Designing a nanobody against a fungal HPt domain protein

How can a binder cover nonpolar side chains without stranding their polar neighbours away from water? The target, a fungal HPt domain-containing protein, poses this problem at a mostly helical site where phenylalanine, methionine and isoleucine lie among serines, amides and acids. Every structure and outcome here comes from computation, not from experiment.

Target sequence: MTTFDQLLDMDDEDDHGFSFSIVSNYFEQAEATFKEMDTALNKGDLSELSRLGHFLKGSSAAIGLSKVKKTCERIQNIGNRQDGEERLTEAEALKRIESLLEQVKEEYAEAEAHLKSIYEEAR

Starting nanobody: QVQLVESGGGLVQAGGSLTLSCVASGRTFTIYVMGWFRQAPGKEREFVAAIIWRSGITNYADSVKGRFTISRDDAKNTVYLQMNSLKPEETAVYYCAAHALDPNFDPDGPEVYWGQGTQVTVSS

In silico complex, binder last:
Amino acid sequence: MTTFDQLLDMDDEDDHGFSFSIVSNYFEQAEATFKEMDTALNKGDLSELSRLGHFLKGSSAAIGLSKVKKTCERIQNIGNRQDGEERLTEAEALKRIESLLEQVKEEYAEAEAHLKSIYEEAR
Amino acid sequence: QVQLVESGGGLVQAGGSLTLSCVASGRTFTIYVMGWFRQAPGKEREFVAAIIWRSGITNYADSVKGRFTISRDDAKNTVYLQMNSLKPEETAVYYCAAHALDPNFDPDGPEVYWGQGTQVTVSS
Repeated sequence: MTTFDQLLDMDDEDDHGFSFSIVSNYFEQAEATFKEMDTALNKGDLSELSRLGHFLKGSSAAIGLSKVKKTCERIQNIGNRQDGEERLTEAEALKRIESLLEQVKEEYAEAEAHLKSIYEEAR
Repeated sequence: QVQLVESGGGLVQAGGSLTLSCVASGRTFTIYVMGWFRQAPGKEREFVAAIIWRSGITNYADSVKGRFTISRDDAKNTVYLQMNSLKPEETAVYYCAAHALDPNFDPDGPEVYWGQGTQVTVSS
């Protein structure tokens, strides 16, 4: 598992262009994924929501965004109608994912701002 | 696991050109970013160029902008570095790096892989 500090350590001190490319790719993927989640939620497509949650969970883990990762994991599991030990109906799962999607977008916005500030300071 | 193999290094006169290649291989993997680093004797490894695989967006170190071009061939899982107007201070071992996902890996997500490097020597 890779933390953000490990990404920065691979770059030289004066130029973080490689880790910036990794993070920039993540921003593009995350924003596209949120749009796909919105579409899947509107269609009631739990299978697609689970797939998208799994994808973004892995991508977020790779750059050390633990809050986003954790919320994506819940979306993945609830898309399979499972929340902890609780088995959900489709309606219950969709309602919880709607709330979690709002939550994860907020967590992402905070992480995005933090990451961008780091690279602006590095120049 | 993903393996990266560089090629194309060698000896070139100052002002000359070289093209480096790096092939990614393995069972199953998805490339997210590929790029190049270099390390001169007695110096820290430094970033040269990167390309975001899906979008084609590139990033360059300031010292190489306008002279180096990174590109990719998606079908061959290969990244290229075209180096023009080479300077003696660009003598270094050039390393390929890739941020890639092996989908058979536990849910840790994508990782960074490194090649073994190729020597570039620029004579004055």

Residues are numbered sequentially along each chain, without an antibody numbering scheme. Every swap is in the nanobody, and each mutant is made from and compared with the template, the best design so far.

1. What does H99Y/D108S do to CDR3, where His99 rests against the target's Ile22 and Asp108 grazes its Gly58, Ala61 and Ala62? The mutant scores far below the template. No reliable binding pose emerges. Tyrosine may be too large for the space by Ile22, but either swap could be responsible.

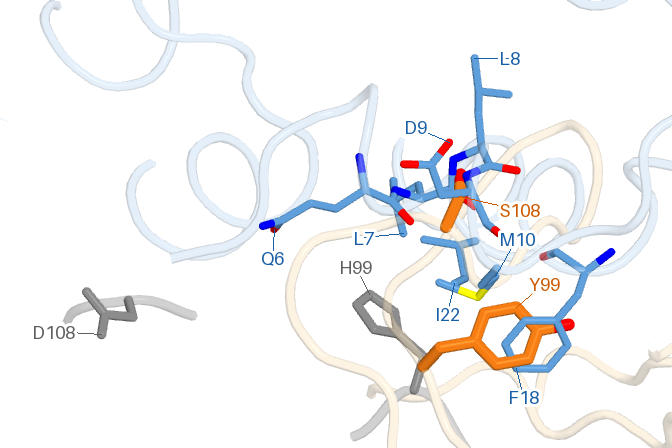
H99Y/D108S is overlaid on the template's pose near target Met10, Phe18 and Ile22, with old side chains gray, new ones orange and target residues blue. Dashes in these pictures mark polar contacts in a single prediction; the description keeps to bonds found in a majority of the models.

2. Met34 in CDR1 lightly touches target Phe18, and Ser55 in CDR2 just reaches target Glu28. How does M34D/S55Y fare? It ranks far lower, and its placement on the target is uncertain. Position 34 usually points into a nanobody's core, so a charge there may disturb the fold, although the tyrosine could also contribute.

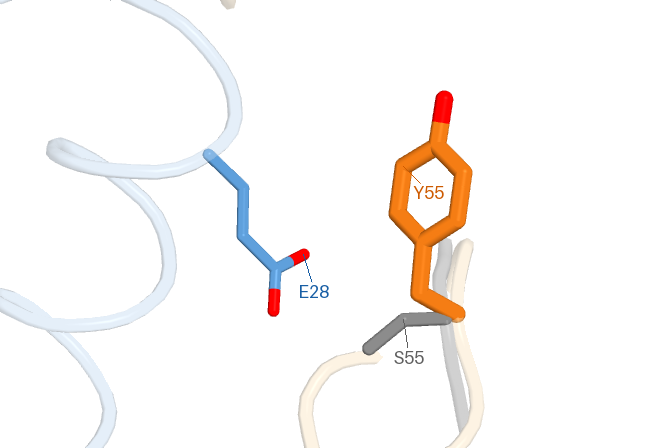
S55Y is overlaid on the template's pose beside target Glu28.

3. Val33 in CDR1 lies against target Phe18, Ser21 and Ile22, sharing the last with the binder's His99. What follows from V33L/H99G? The result falls far below the template, with no dependable pose. Leucine might crowd a close fit, or glycine might leave a gap and loosen CDR3.

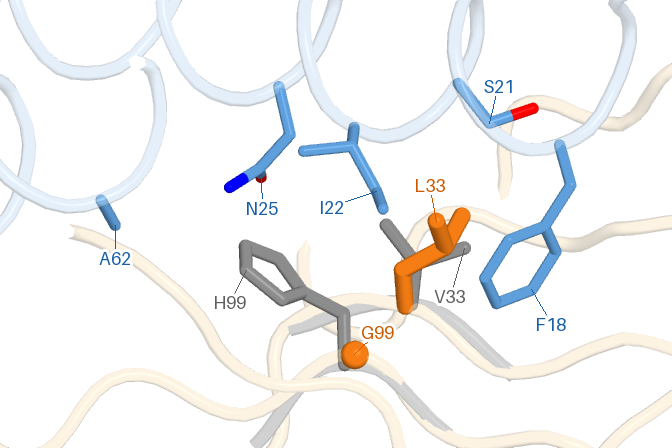
V33L/H99G is overlaid on the template's pose near target Phe18, Ser21 and Ile22.

4. What of G109L/V112I in CDR3, where Gly109 skims target Gly58 and Val112 sits against target Met10 and Phe18? This mutant also ranks far lower. The complex cannot be modelled with confidence. Both swaps add bulk, so crowding is plausible, as is the loss of a turn that needs glycine.

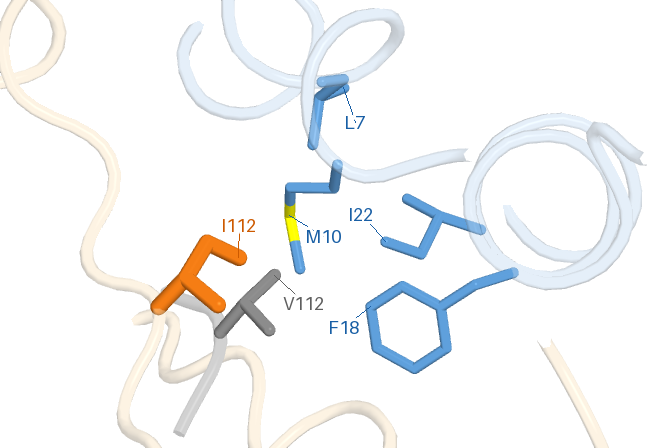
V112I is shown with target Leu7, Met10, Phe18 and Ile22.

5. Phe105 in CDR3 makes no lasting contact with the target. Does F105D matter? It scores above the template and is carried forward. Asp105 has no regular partner on the target either, and the binder's Phe47 loses a backbone hydrogen bond to target Asp12, so the contacts do not explain the gain.

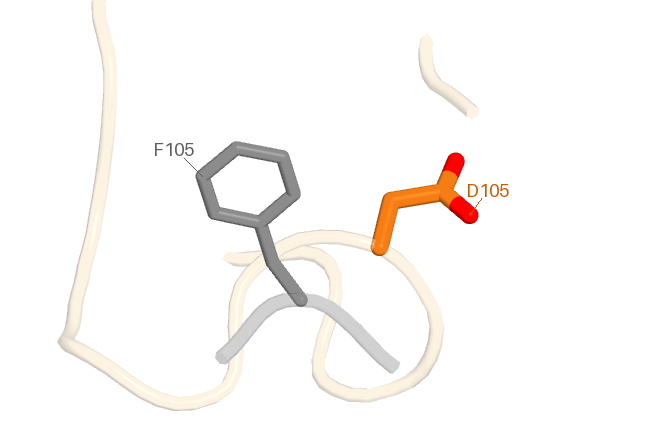
F105D is shown with no target residue near enough to draw.

6. Ile52 in CDR2 leans on target Ser21 and Asn25. How does I52R compare? It ranks lower. Arg52 lies along target Ser24 and Asn25 and forms a salt bridge with Glu28. Meanwhile the binder's Asn59 trades its hydrogen bond to target Ser21 for one to the Gly17 backbone, and the binder's Phe37 leaves target Met10. These shifts may cost more than an exposed ion pair returns.

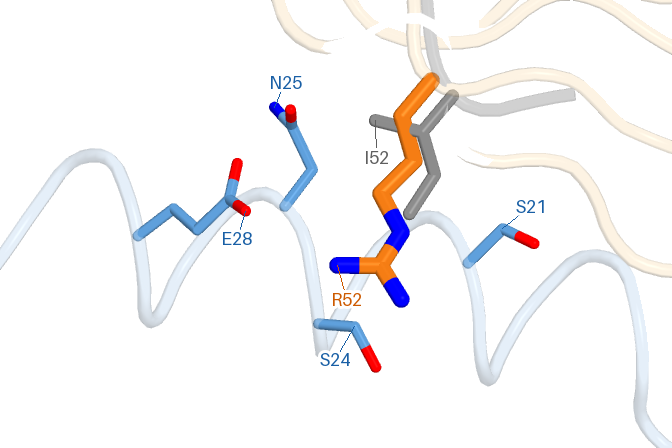
I52R is shown with target Ser21, Ser24, Asn25 and Glu28.

7. What happens when N59S shortens the CDR2 residue that hydrogen-bonds to target Ser21? The mutant scores far below the template. Ser59 only brushes target Gly17 and Ser21, and the binder's Phe37 and Trp114 both lose their packing against target Met10. Serine probably lacks the reach to replace the amide's bond.

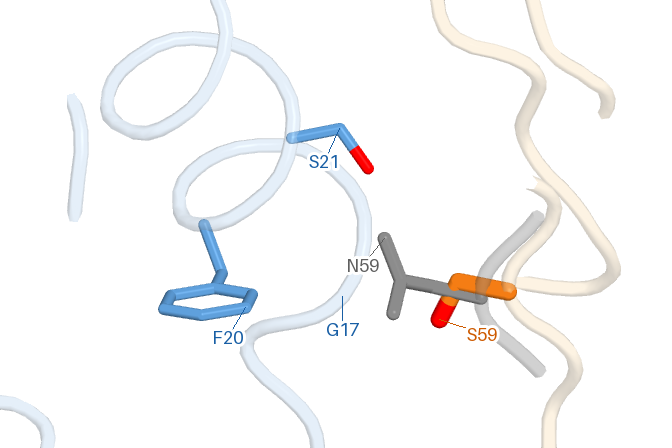
N59S is shown with target Gly17, Phe20 and Ser21.

8. Gly35 in CDR1 makes only glancing contact with target Phe18. What does G35W bring? It ranks far lower and yields no trustworthy pose. The absence of a side chain here probably leaves room for the target's ring, room that tryptophan would fill.

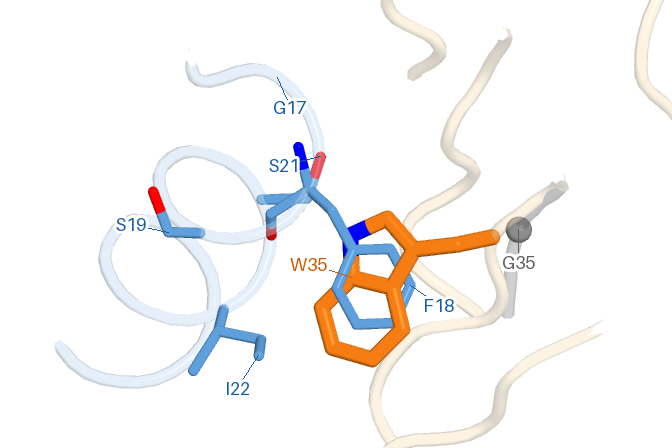
G35W is overlaid on the template's pose near target Phe18, Ser21 and Ile22.

9. How does G35D, a smaller and charged replacement, fare beside the same target Phe18? It too scores far below the template, without a settled pose. Burying a carboxylate against a nonpolar ring is likely costly, and both results at this position suggest that the space is best left open.

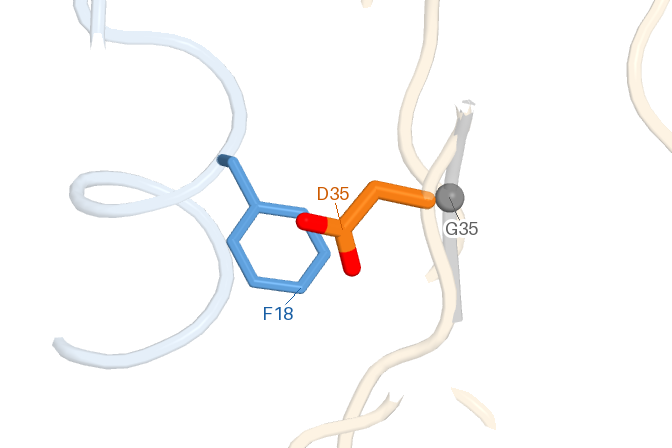
G35D is overlaid on the template's pose beside target Phe18.

10. What if I52S puts a small hydroxyl where the binder's isoleucine meets target Ser21 and Asn25? The mutant ranks far lower. Ser52 hardly reaches Ser21 and no longer touches Asn25. Although this stretch of helix is polar, it seems to need a side chain large enough to cover it, which would also explain arginine's milder loss.

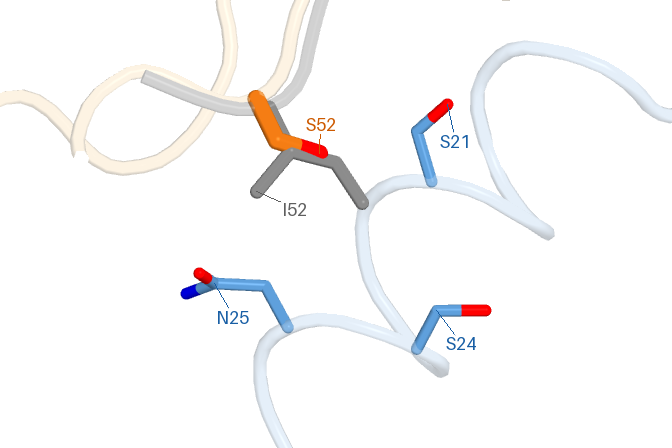
I52S is shown with target Ser21, Ser24 and Asn25.

11. Ala50 in CDR2 presses its methyl group against target Phe18. Where does A50F land? Far below the template, with no convincing pose. Aromatic rings can stack when there is space, but the pocket around Phe18 appears too tight for another.

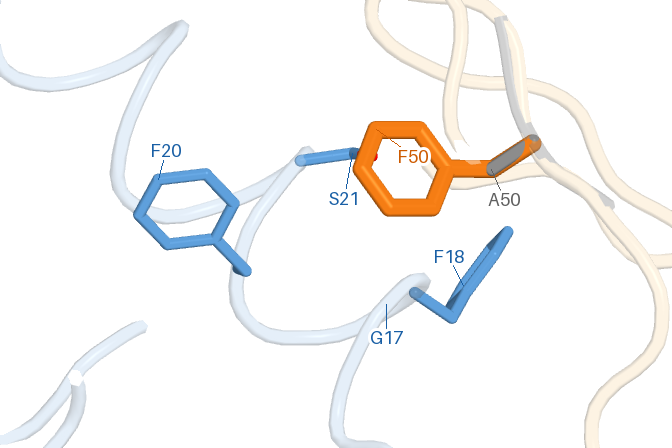
A50F is overlaid on the template's pose near target Gly17, Phe18, Phe20 and Ser21.

12. Tyr32 in CDR1 contacts target Gln29, while Pro110 in CDR3 rests on target Ser59 and Ala62. What comes of Y32S/P110I? The pair ranks far lower. Ser32 hydrogen-bonds to target Asn25, and Ile110 meets target Thr3, Leu7 and Ala62. The binder's Asp108 gains a salt bridge to target Lys69, but its Glu44 nears the like-charged target Glu13 and its Asn59 loses the bond to target Ser21. Such scattered changes suggest a less favorable seating, which cannot be assigned to either swap alone.

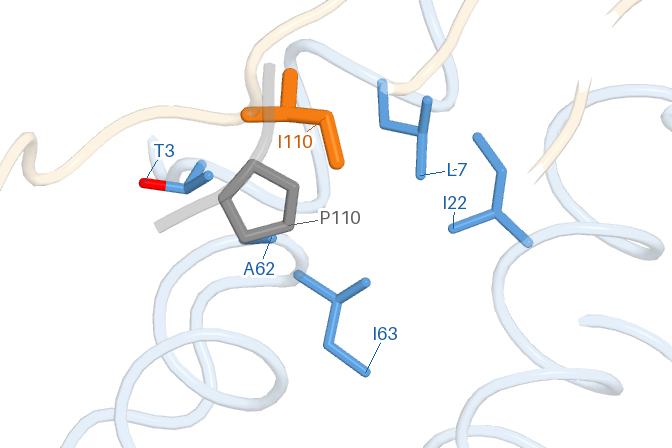
P110I is shown near target Thr3, Leu7 and Ala62, with the template overlaid on the mutant's pose.

13. Glu111 in CDR3 has no persistent target contact, and Ile52 still covers target Ser21 and Asn25. How does I52R/E111N do? It ranks higher, and both swaps enter the template. Arg52 again lies along target Ser24 and Asn25 and pairs with Glu28, while Asn111 grazes target Ala62. The binder's Phe47 packs against target Asp12 and regains its backbone bond there, its Asn59 and Phe37 shift as in mutant 6, and its Pro110 leaves Ala62. Since I52R alone ranks lower, E111N makes the difference in this pairing, perhaps by removing a negative charge near an acidic target. Whether it needs Arg52 is untested.

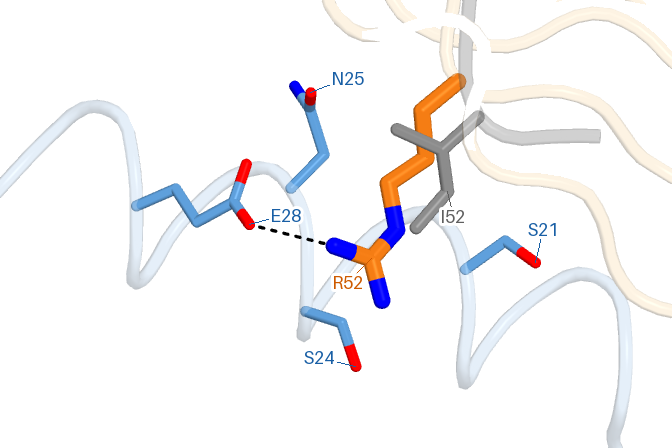
I52R is shown beside target Ser21, Ser24, Asn25 and Glu28.

14. Arg54 in CDR2 only skims target Gln29. What is the effect of R54S? The mutant scores above the template and replaces it. Ser54 lightly touches target Asn25 and Gln29. Hydrogen bonds appear elsewhere, from binder Tyr32 to the target's Ser59 backbone, from binder Asn59 to target Ser21, and from the binder's Asp108 backbone to target Gln6, though binder Pro110 parts from target Leu7. Removing a long, little-used side chain may let the loops settle closer.

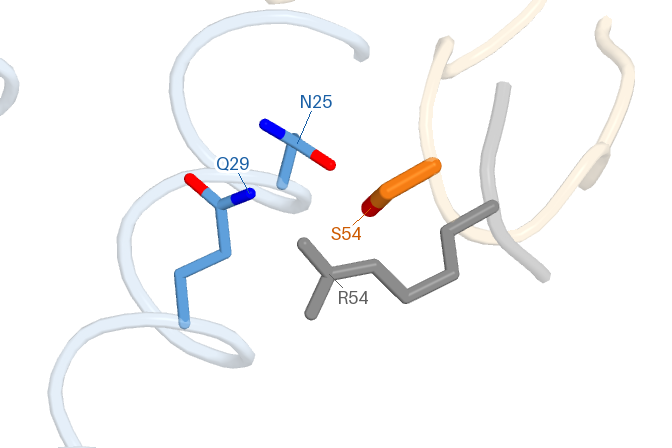
R54S is shown with target Asn25 and Gln29.

15. Pro103 in CDR3 has no sustained contact with the target. Does P103Q change anything? It ranks far lower. Gln103 also stays clear of the target. The binder's Arg52 gains a hydrogen bond to the target's Ser24 backbone, but its Tyr32, Asp108 and Gly109 lose theirs to target Ser59, Gln6 and Thr3, respectively. Proline's rigid ring probably holds CDR3 in a shape that supports those bonds.

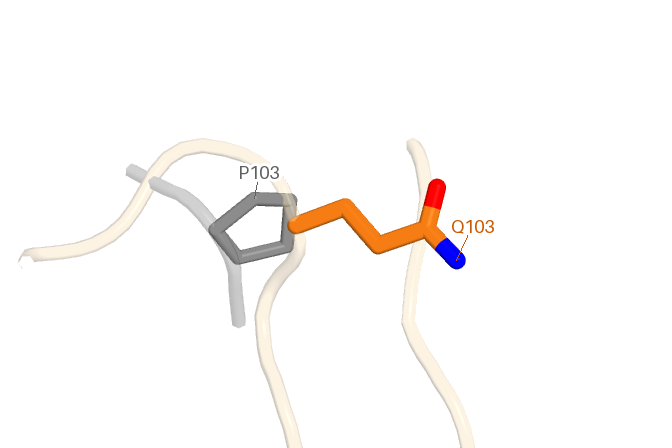
P103Q is shown with the template overlaid on the mutant's pose and no target residue near enough to draw.

The best design is mutant 14, which carries I52R/R54S/F105D/E111N. It ranks far higher than the starting nanobody, and its interface is predicted with confidence.

Final nanobody: QVQLVESGGGLVQAGGSLTLSCVASGRTFTIYVMGWFRQAPGKEREFVAAIRWSSGITNYADSVKGRFTISRDDAKNTVYLQMNSLKPEETAVYYCAAHALDPNDDPDGPNVYWGQGTQVTVSS

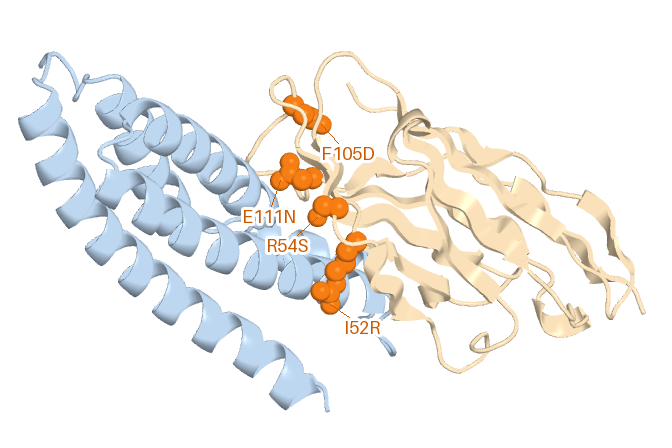
The final complex has the target in pale blue, the binder in pale orange and the I52R/R54S/F105D/E111N side chains as orange spheres.

The predictions favor a snug nonpolar pocket for target Phe18, built from the binder's Val33, Phe37, Phe47, Ala97 and Val112, with Gly35 and Ala50 kept small. Alongside it, the binder's His99 covers target Ile22, and its Pro110 and Val112 cover target Met10.

At the polar rim, they favor a large side chain at binder position 52 to lie against target Asn25, an asparagine at 59 to reach target Ser21 or Gly17, and serine over arginine at 54. In CDR3 they favor proline at 103, aspartate over phenylalanine at 105 and, at least with Arg52, a neutral amide at 111. They disfavor bulk or charge in the pocket, shortened side chains at 52 and 59, and a new salt bridge that comes at the expense of the surrounding fit.